Scientist: The surface this binder covers combines a largely hydrophobic helix near the target's N-terminus with other helices and loops rich in aromatic and charged side chains. The target is a NADAR domain-containing protein from Agaricomycetidae, and the binder is a 68-residue minibinder.

The target sequence: MGLIISTITGCLSVDGDHAFTSGRSSRMVRHQHAKRTHKQRSGRILFYEKGKPYYEFTNFSPHDVVYHGKRYPTSEHLFQAFKFIDAHPHIAERIRTCSEKPMVAFDEAHMYQGLVRADWSHVHIDKMETALRLKFTQHADLKRLLLGTRSAELVEDSPRDWFWGIGADGTGRNELGKALMRLRDEFRRNASNKSPHLKAARRARTSPRMAMQGFQA

The starting binder: MLTEKQELLIALDGFSRKLAEREGRPPYFDYLDYSPNEEEAKELIKKMFNSFSPEVQKEFIEYLKELE

Modelled complex:
Amino acid sequence: MGLIISTITGCLSVDGDHAFTSGRSSRMVRHQHAKRTHKQRSGRILFYEKGKPYYEFTNFSPHDVVYHGKRYPTSEHLFQAFKFIDAHPHIAERIRTCSEKPMVAFDEAHMYQGLVRADWSHVHIDKMETALRLKFTQHADLKRLLLGTRSAELVEDSPRDWFWGIGADGTGRNELGKALMRLRDEFRRNASNKSPHLKAARRARTSPRMAMQGFQA
Amino acid sequence: MLTEKQELLIALDGFSRKLAEREGRPPYFDYLDYSPNEEEAKELIKKMFNSFSPEVQKEFIEYLKELE
């Protein structure tokens, strides 16, 4: 019989369901069409599908990232590697090198699910932000694309991810979109922060060869 | 100690991976990303189960019976 089966019955209670969603397929089609039109003009950008605009915002786009001197073929590779990199660096290395395809990196990490760091649920948003920051700083065209979204809401339209995306019913947390919007705001603040001390310190450290070249050439 | 809803989400995770493998699709659901409280777990179970077709829902119920 099972406690588990009665638990699912309790979770599927009919109270609070959407009465207006039943049996209207033509309305669903019109909604999706209007949604696409509005996301391009209303300041909401839905991203997910390969071959569509803003696929670059997904972890699956083919934009490598360098972290601690090592190349990761996509931000997905790095994100999955963060699950293991401290306690099981050999697994993180397998994930980094197994394939250029992010799906293979995902599958590789899944084979070792029992060895994922115990604090993953406390750090995974921070790790996503780290991977995205590297990706968007290391690819100037991506930084420009992200800044070009201005104040639009960025939404990962994944049908089966209610944490990083919005899920099939649109109710997901959209934590990937939120992370991208926070990164966009960070880039804006950094561009408007013109501290002379930071500029002088940065110039002194970033180009000793340039400074020497100016004196010796 | 796992709650009943946590046990159900773990079963959904296992079933979803099995379904994805059969369909040749990558599994994007990862229970470890969520760490839900009781109310979040209830809502996630509802959303995931309702995303399945009626045939897949029936298949999941049979899968649960085999776990018991």

How do they meet?

Colleague: Every structure and every shift in binding here comes from computation, not measurement. The binder's three helices gather around target Ile4, Ile8, Cys11 and Leu12. Its long loop runs past target Phe106, Lys83 and Trp162, and its second helix also reaches target Arg160 and Thr171. Each step makes replacements in the parent, the best binder so far, and is compared with it.

Scientist: If we introduce p.Asp33His/p.Tyr34Val, should we expect the binder to improve?

Colleague: No, expect no meaningful change, so the parent stays. In the binder's loop, Asp33 hydrogen-bonds to target Trp120 and His124, while Tyr34 lies against target Trp162 and Phe163 and bonds to the Trp162 backbone. His33 and Val34 only graze the target, although binder Asp30 gains contact with target His110. The old contacts seem dispensable here.

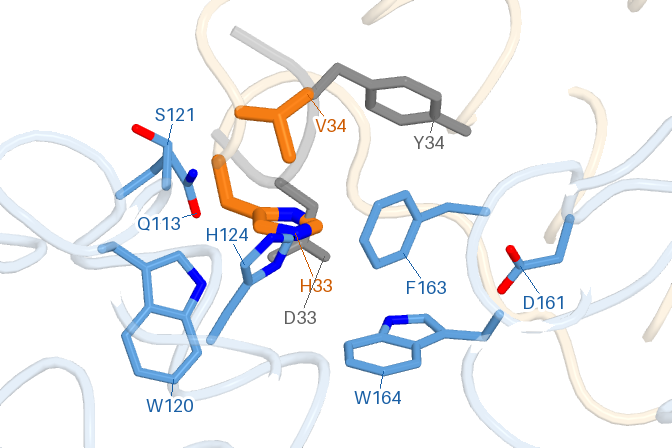
Binder p.Asp33His/p.Tyr34Val, with old side chains gray and new ones orange, beside target Trp120, His124 and Phe163 in blue. Only one of the repeated predictions is pictured each time, with dashes for its possible hydrogen bonds; the description keeps to bonds found in a majority of the models.

Scientist: Tell me if p.Pro27Ala/p.Tyr34Phe compromises binding.

Colleague: No, predicted binding is intact, though no better, and the parent stands. Ala27 gives up the proline's contact with target Phe106. Phe34 still meets target Phe163 but lacks the hydroxyl that bonds to the target backbone. Target Arg160 trades its bond with binder Ser51 for a salt bridge with binder Glu23, which may offset the losses.

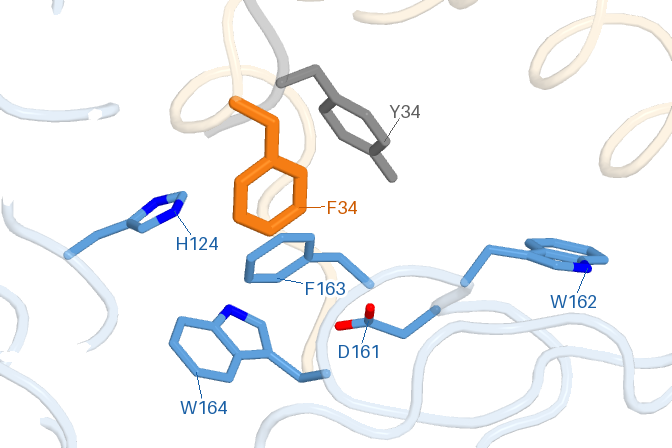
Binder p.Tyr34Phe near target Trp162 and Phe163.

Scientist: Which direction does binding move with p.Lys47Gln/p.Ile61Gln?

Colleague: Downward, in the prediction. Lys47, on the binder's second helix, rests against target Trp162 and hydrogen-bonds to target Thr171. Ile61, on the third, just brushes target Ile8. The variant cannot be placed reliably, so its contacts are unknown. Losing the long lysine or making a hydrophobic position polar could each be responsible.

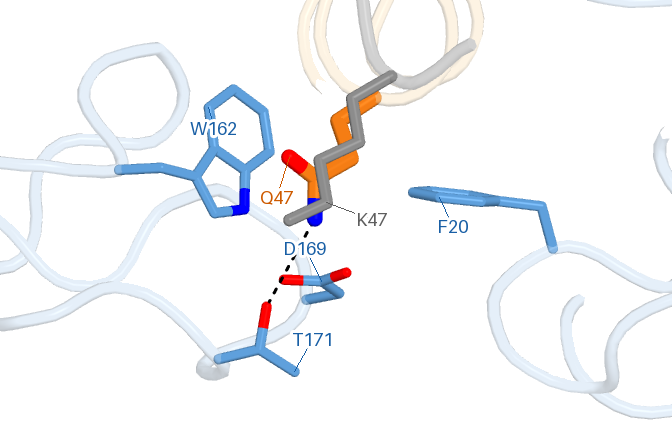
Binder p.Lys47Gln near target Trp162, Asp169 and Thr171.

Scientist: Does p.Arg17Glu/p.Ser51Val confer improved recognition of the target?

Colleague: No, predicted recognition probably worsens. In the parent, first-helix Arg17 hydrogen-bonds to target His110, and second-helix Ser51 to target Arg160. Glutamate reverses a charge and valine removes a hydroxyl, but there is no dependable structure to show what follows.

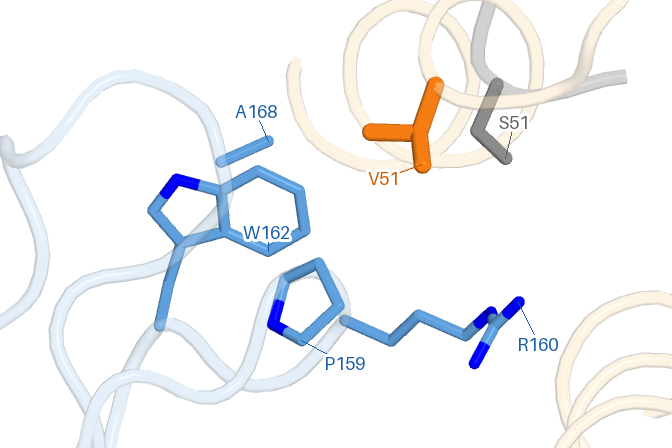
Binder p.Ser51Val near target Arg160 and Trp162.

Scientist: Should we expect an improvement from p.Ser35Thr/p.Lys47Arg?

Colleague: No, expect a decline. Binder Ser35, in the loop, only skims target Ser121, and threonine adds a branch there. Arginine keeps the charge of Lys47 but has a broader tip, which might fit poorly by target Trp162 and Thr171. That is conjecture, since the variant's placement is uncertain.

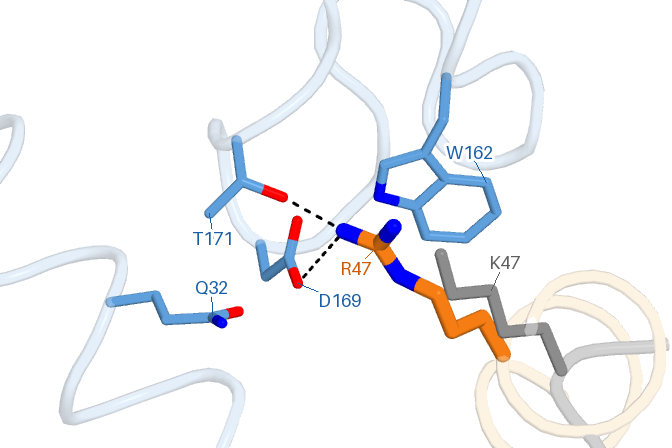
Binder p.Lys47Arg near target Trp162, Asp169 and Thr171.

Scientist: Tell me whether p.Leu8Tyr/p.Lys47Ile compromises binding.

Colleague: Yes, predicted binding is severely compromised. Leu8, on the binder's first helix, nestles among target Ile4, Thr7 and Ile8, where tyrosine may be too bulky. An isoleucine side chain at binder position 47 cannot hydrogen-bond to target Thr171. No trustworthy complex emerges, and either replacement could do the damage.

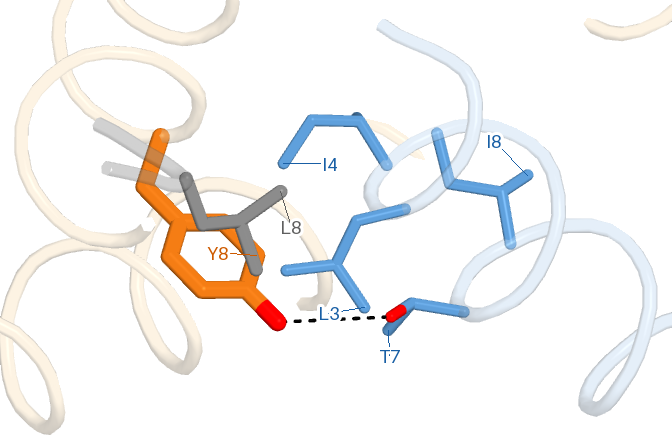
Binder p.Leu8Tyr near target Ile4, Thr7 and Ile8.

Scientist: Which way does binding go with p.Glu7Lys/p.Tyr34Phe?

Colleague: Downward, as modelled, with no clear binding arrangement. Binder Glu7, on the first helix, hardly reaches target Ile4, so its contacts explain little. Phe34 is tolerated alongside Ala27, which casts suspicion on the charge reversal without proving it responsible.

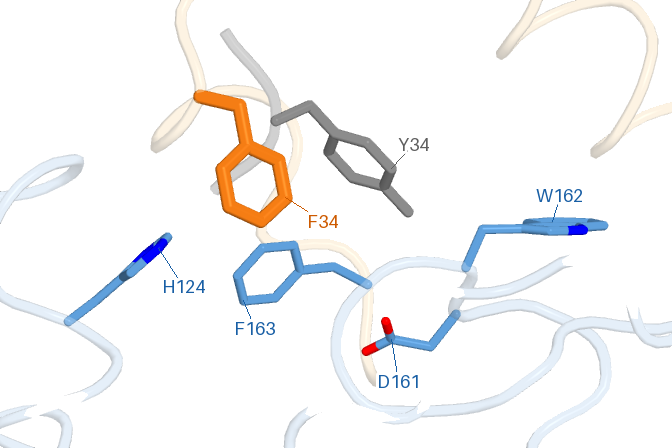
Binder p.Tyr34Phe near target Asp161, Trp162 and Phe163.

Scientist: Does p.Arg25Glu/p.Pro27Gly improve recognition?

Colleague: Yes, predicted recognition improves, and this becomes the parent. In the binder's loop, Arg25 has no lasting target contact, whereas Glu25 forms a salt bridge with target Arg160 and both touches and hydrogen-bonds to target Tyr48. Gly27 leaves target Phe106 and grazes target Phe60. Binder Leu19 and Tyr28 gain contacts with target Arg160 and Glu76 respectively, while binder Ser51 loses its bond. An acid plausibly suits the target's arginine, and glycine may let the loop adjust, but their contributions cannot be separated.

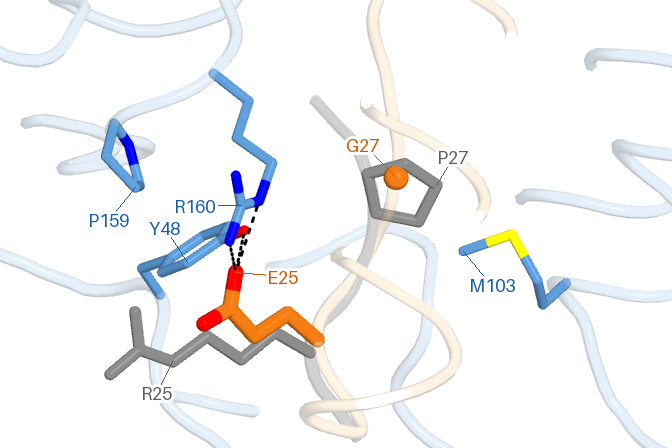
Binder p.Arg25Glu/p.Pro27Gly, with the old binder overlaid on the new pose, near target Tyr48, Met103 and Arg160.

Scientist: If we introduce p.Leu44Lys/p.Glu68Gln, should the binder improve?

Colleague: No, expect a steep decline. Leu44, on the binder's second helix, leans on target Trp162. The binder's terminal Glu68 touches target Met1 and Ile4 and bonds to the backbone of target Gly2. Putting a charge in place of a hydrophobic contact may be costly, as may neutralizing the acid, but the modelled complex is too uncertain to say.

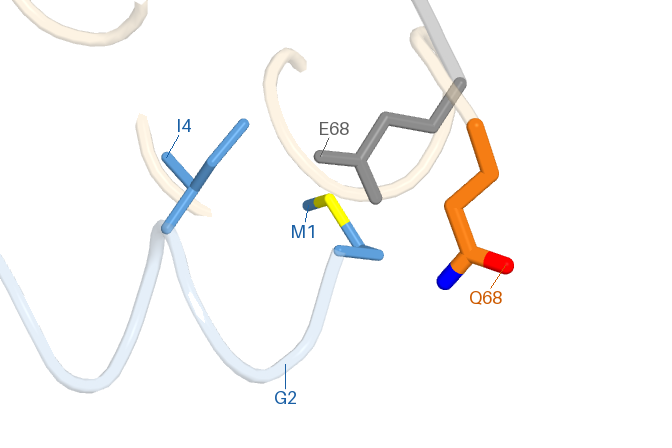
Binder p.Glu68Gln near target Met1, Gly2 and Ile4.

Scientist: Tell me if p.Phe29Val/p.Lys47Arg weakens binding.

Colleague: Yes, binding is predicted to weaken. Val29, in the binder's loop, sits more closely against target Arg160 and Asp161 than phenylalanine does. Arg47 keeps target Trp162 but loses the bond to target Thr171, and binder Glu25 lets go of target Tyr48. These losses may outweigh the gains, which include a salt bridge between binder Asp33 and target Lys83.

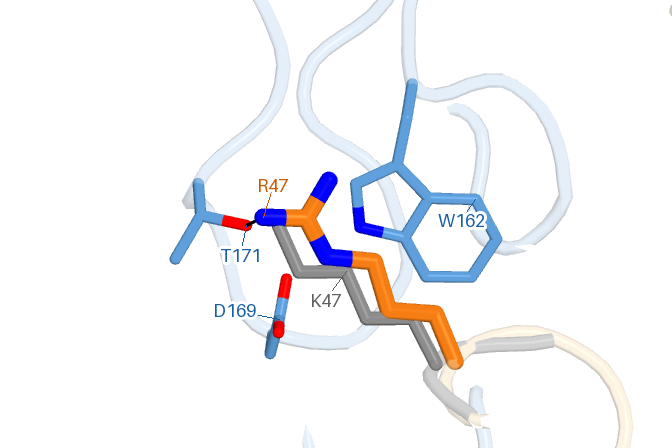
Binder p.Lys47Arg beside target Trp162 and Thr171.

Scientist: Where does binding move with p.Tyr28Met/p.Ser35Thr?

Colleague: Downward, by prediction. The ring of binder Tyr28 lies against target Phe60 and Glu76, while methionine only brushes target Phe60 and Asp161. Thr35, like serine, skims target Ser121. Binder Tyr34 also loses target Trp162, although binder Asp33 pairs with target Lys83. Looser loop packing is a plausible cause.

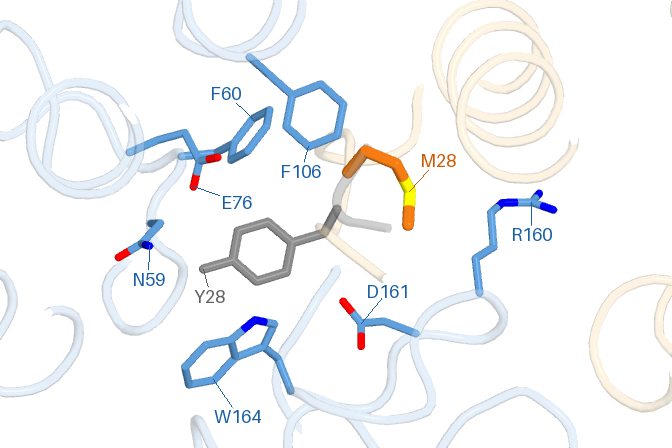
Binder p.Tyr28Met near target Phe60, Glu76 and Asp161.

Scientist: Does p.Tyr28Asn/p.Met48Val confer better recognition?

Colleague: Yes, computed recognition improves, and both replacements pass into the new parent. Asn28 keeps contact with target Phe60 and adds a hydrogen bond to target Glu156, so a ring is not essential there. Val48, on the second helix, meets target Trp162 as methionine does. Binder Phe29 settles against target Arg160 and Asp161, and binder Tyr31 bonds to that arginine's backbone, while binder Asp33 and Tyr34 lose target Trp164 and Trp162 respectively. Either replacement could drive the gain.

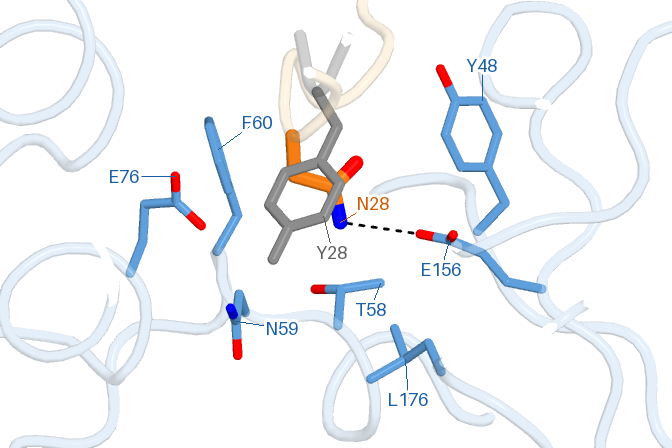
Binder p.Tyr28Asn near target Phe60, Glu76 and Glu156.

Scientist: Should we expect p.Gly27Ala/p.Leu64Gln to improve the binder?

Colleague: No, expect a decline. Ala27 gains contact with target Met103. On the binder's third helix, Leu64 has no persistent target contact in this parent, and Gln64 merely grazes target Leu3 and Ile4. However, binder Glu4, Lys5 and Leu8 lose contacts with target Thr7, Cys11 and Ile8 respectively. Perhaps a polar residue unsettles the helices around this hydrophobic patch.

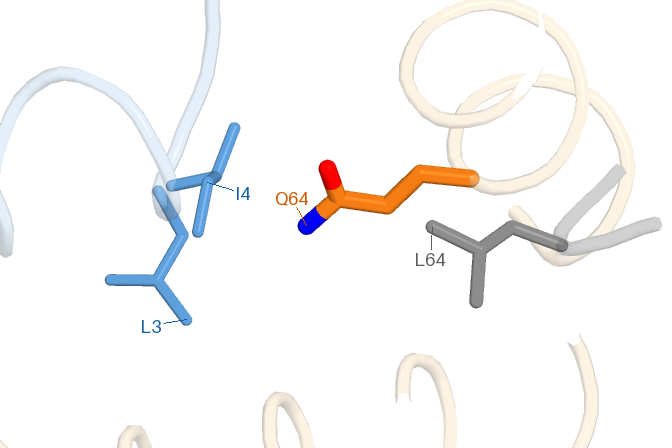
Binder p.Leu64Gln near target Leu3 and Ile4.

Scientist: Tell me if p.Asn28Tyr/p.Ser35Ala compromises binding.

Colleague: It doesn't; it strengthens predicted binding, and this becomes the parent. The restored Tyr28 gives up asparagine's bond to target Glu156 but fits among target Phe60, Glu76, Pro102, Met103 and Phe106, bonding to the Met103 backbone. A ring with a hydroxyl seems well suited to this mostly nonpolar site. Ala35 makes no lasting contact. Binder Tyr34 gains target Asp161 and Trp164, while binder Pro26 and Asp33 lose target Phe60 and Lys83 respectively. Tyrosine is more extensively engaged than in earlier parents, suggesting that its fit depends on Ala35, Val48 or both.

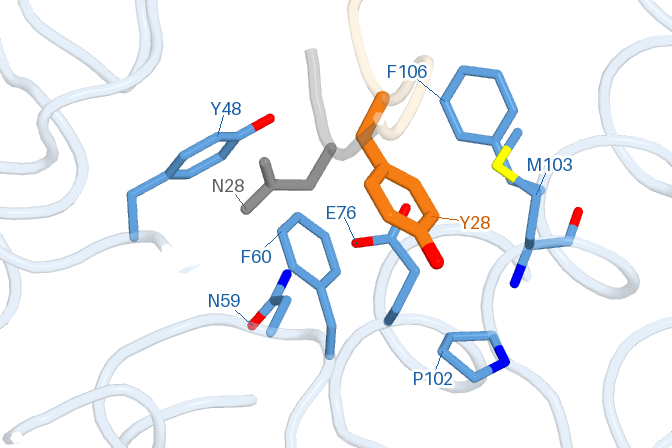
Binder p.Asn28Tyr near target Phe60, Pro102, Met103 and Phe106.

Scientist: Which direction does binding take with p.Leu8Lys/p.Tyr31Phe?

Colleague: Sharply downward, as predicted. Lys8 touches target Ile4 and Ile8, where leucine touches target Thr7 and Ile8, but it brings a charge to a greasy surface. Phe31 lacks tyrosine's hydroxyl and loses the bond to the backbone of target Arg160. Binder Asp30 and Phe49 also lose packing against target His110 and Ile8 respectively. Both replacements may contribute.

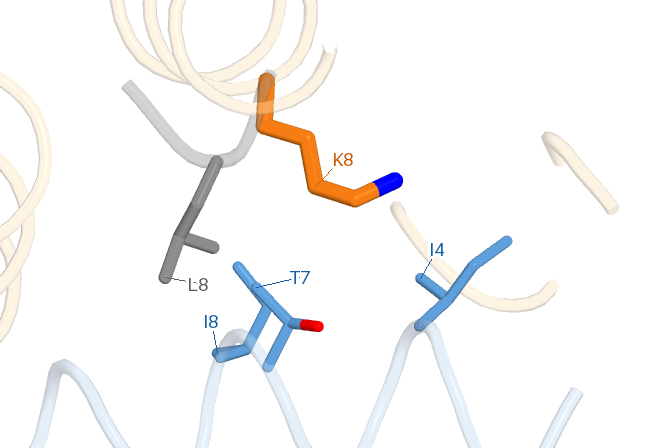
Binder p.Leu8Lys near target Ile4, Thr7 and Ile8.

Scientist: Does p.Ser16Thr/p.Ile45Val improve recognition of the target?

Colleague: No, predicted recognition worsens greatly. Thr16, on the first helix, presses against target Arg160, which serine scarcely reaches. The shorter Val45, on the second, loses isoleucine's contact with target Cys11. The binder shifts, and its Lys47 loses the bond to target Thr171, though its Asp33 regains target Lys83. Small changes in size apparently suffice to disturb the fit.

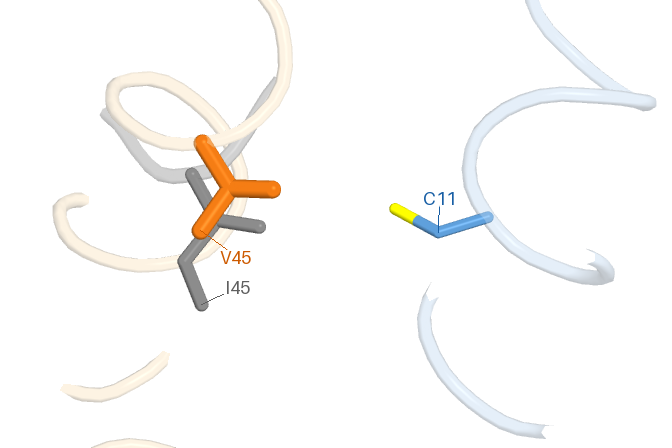
Binder p.Ile45Val beside target Cys11.

Scientist: Which design ranks highest overall?

Colleague: The one carrying p.Arg25Glu/p.Pro27Gly/p.Ser35Ala/p.Met48Val, with position 28 back at tyrosine. It is predicted to bind far better than the start, and its interface is modelled with confidence.

Its sequence: MLTEKQELLIALDGFSRKLAEREGEPGYFDYLDYAPNEEEAKELIKKVFNSFSPEVQKEFIEYLKELE

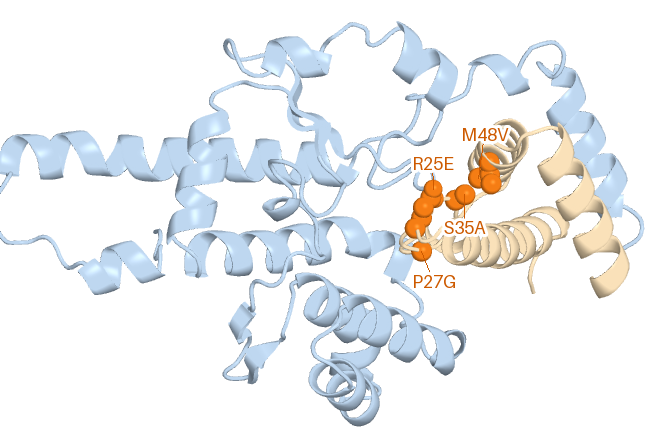
The whole final complex, with the target pale blue, the binder pale orange and the side chains that differ from the start as orange spheres.

Scientist: So what does this target want from a binder?

Colleague: The predictions favor hydrophobic side chains against the target's N-terminal helix, supplied by binder Leu8, Ile45, Phe49, Phe60 and Leu64. Around target Trp162 they favor nonpolar Leu44 and Val48, with Lys47 reaching target Thr171. In the binder's loop they favor acidic Glu25 by target Arg160, Tyr31 bonding to that residue's backbone, Tyr28 among target Phe60, Met103 and Phe106, and small residues at 27 and 35. Binder positions 33 and 34 look more forgiving, at least in the starting design.

Because the replacements come in pairs, the cautions are inferences. The predictions argue against replacing the binder's Lys47, putting bulk or charge at position 8, shortening Ile45, using threonine at 35, or making positions 44, 61 and 64 polar.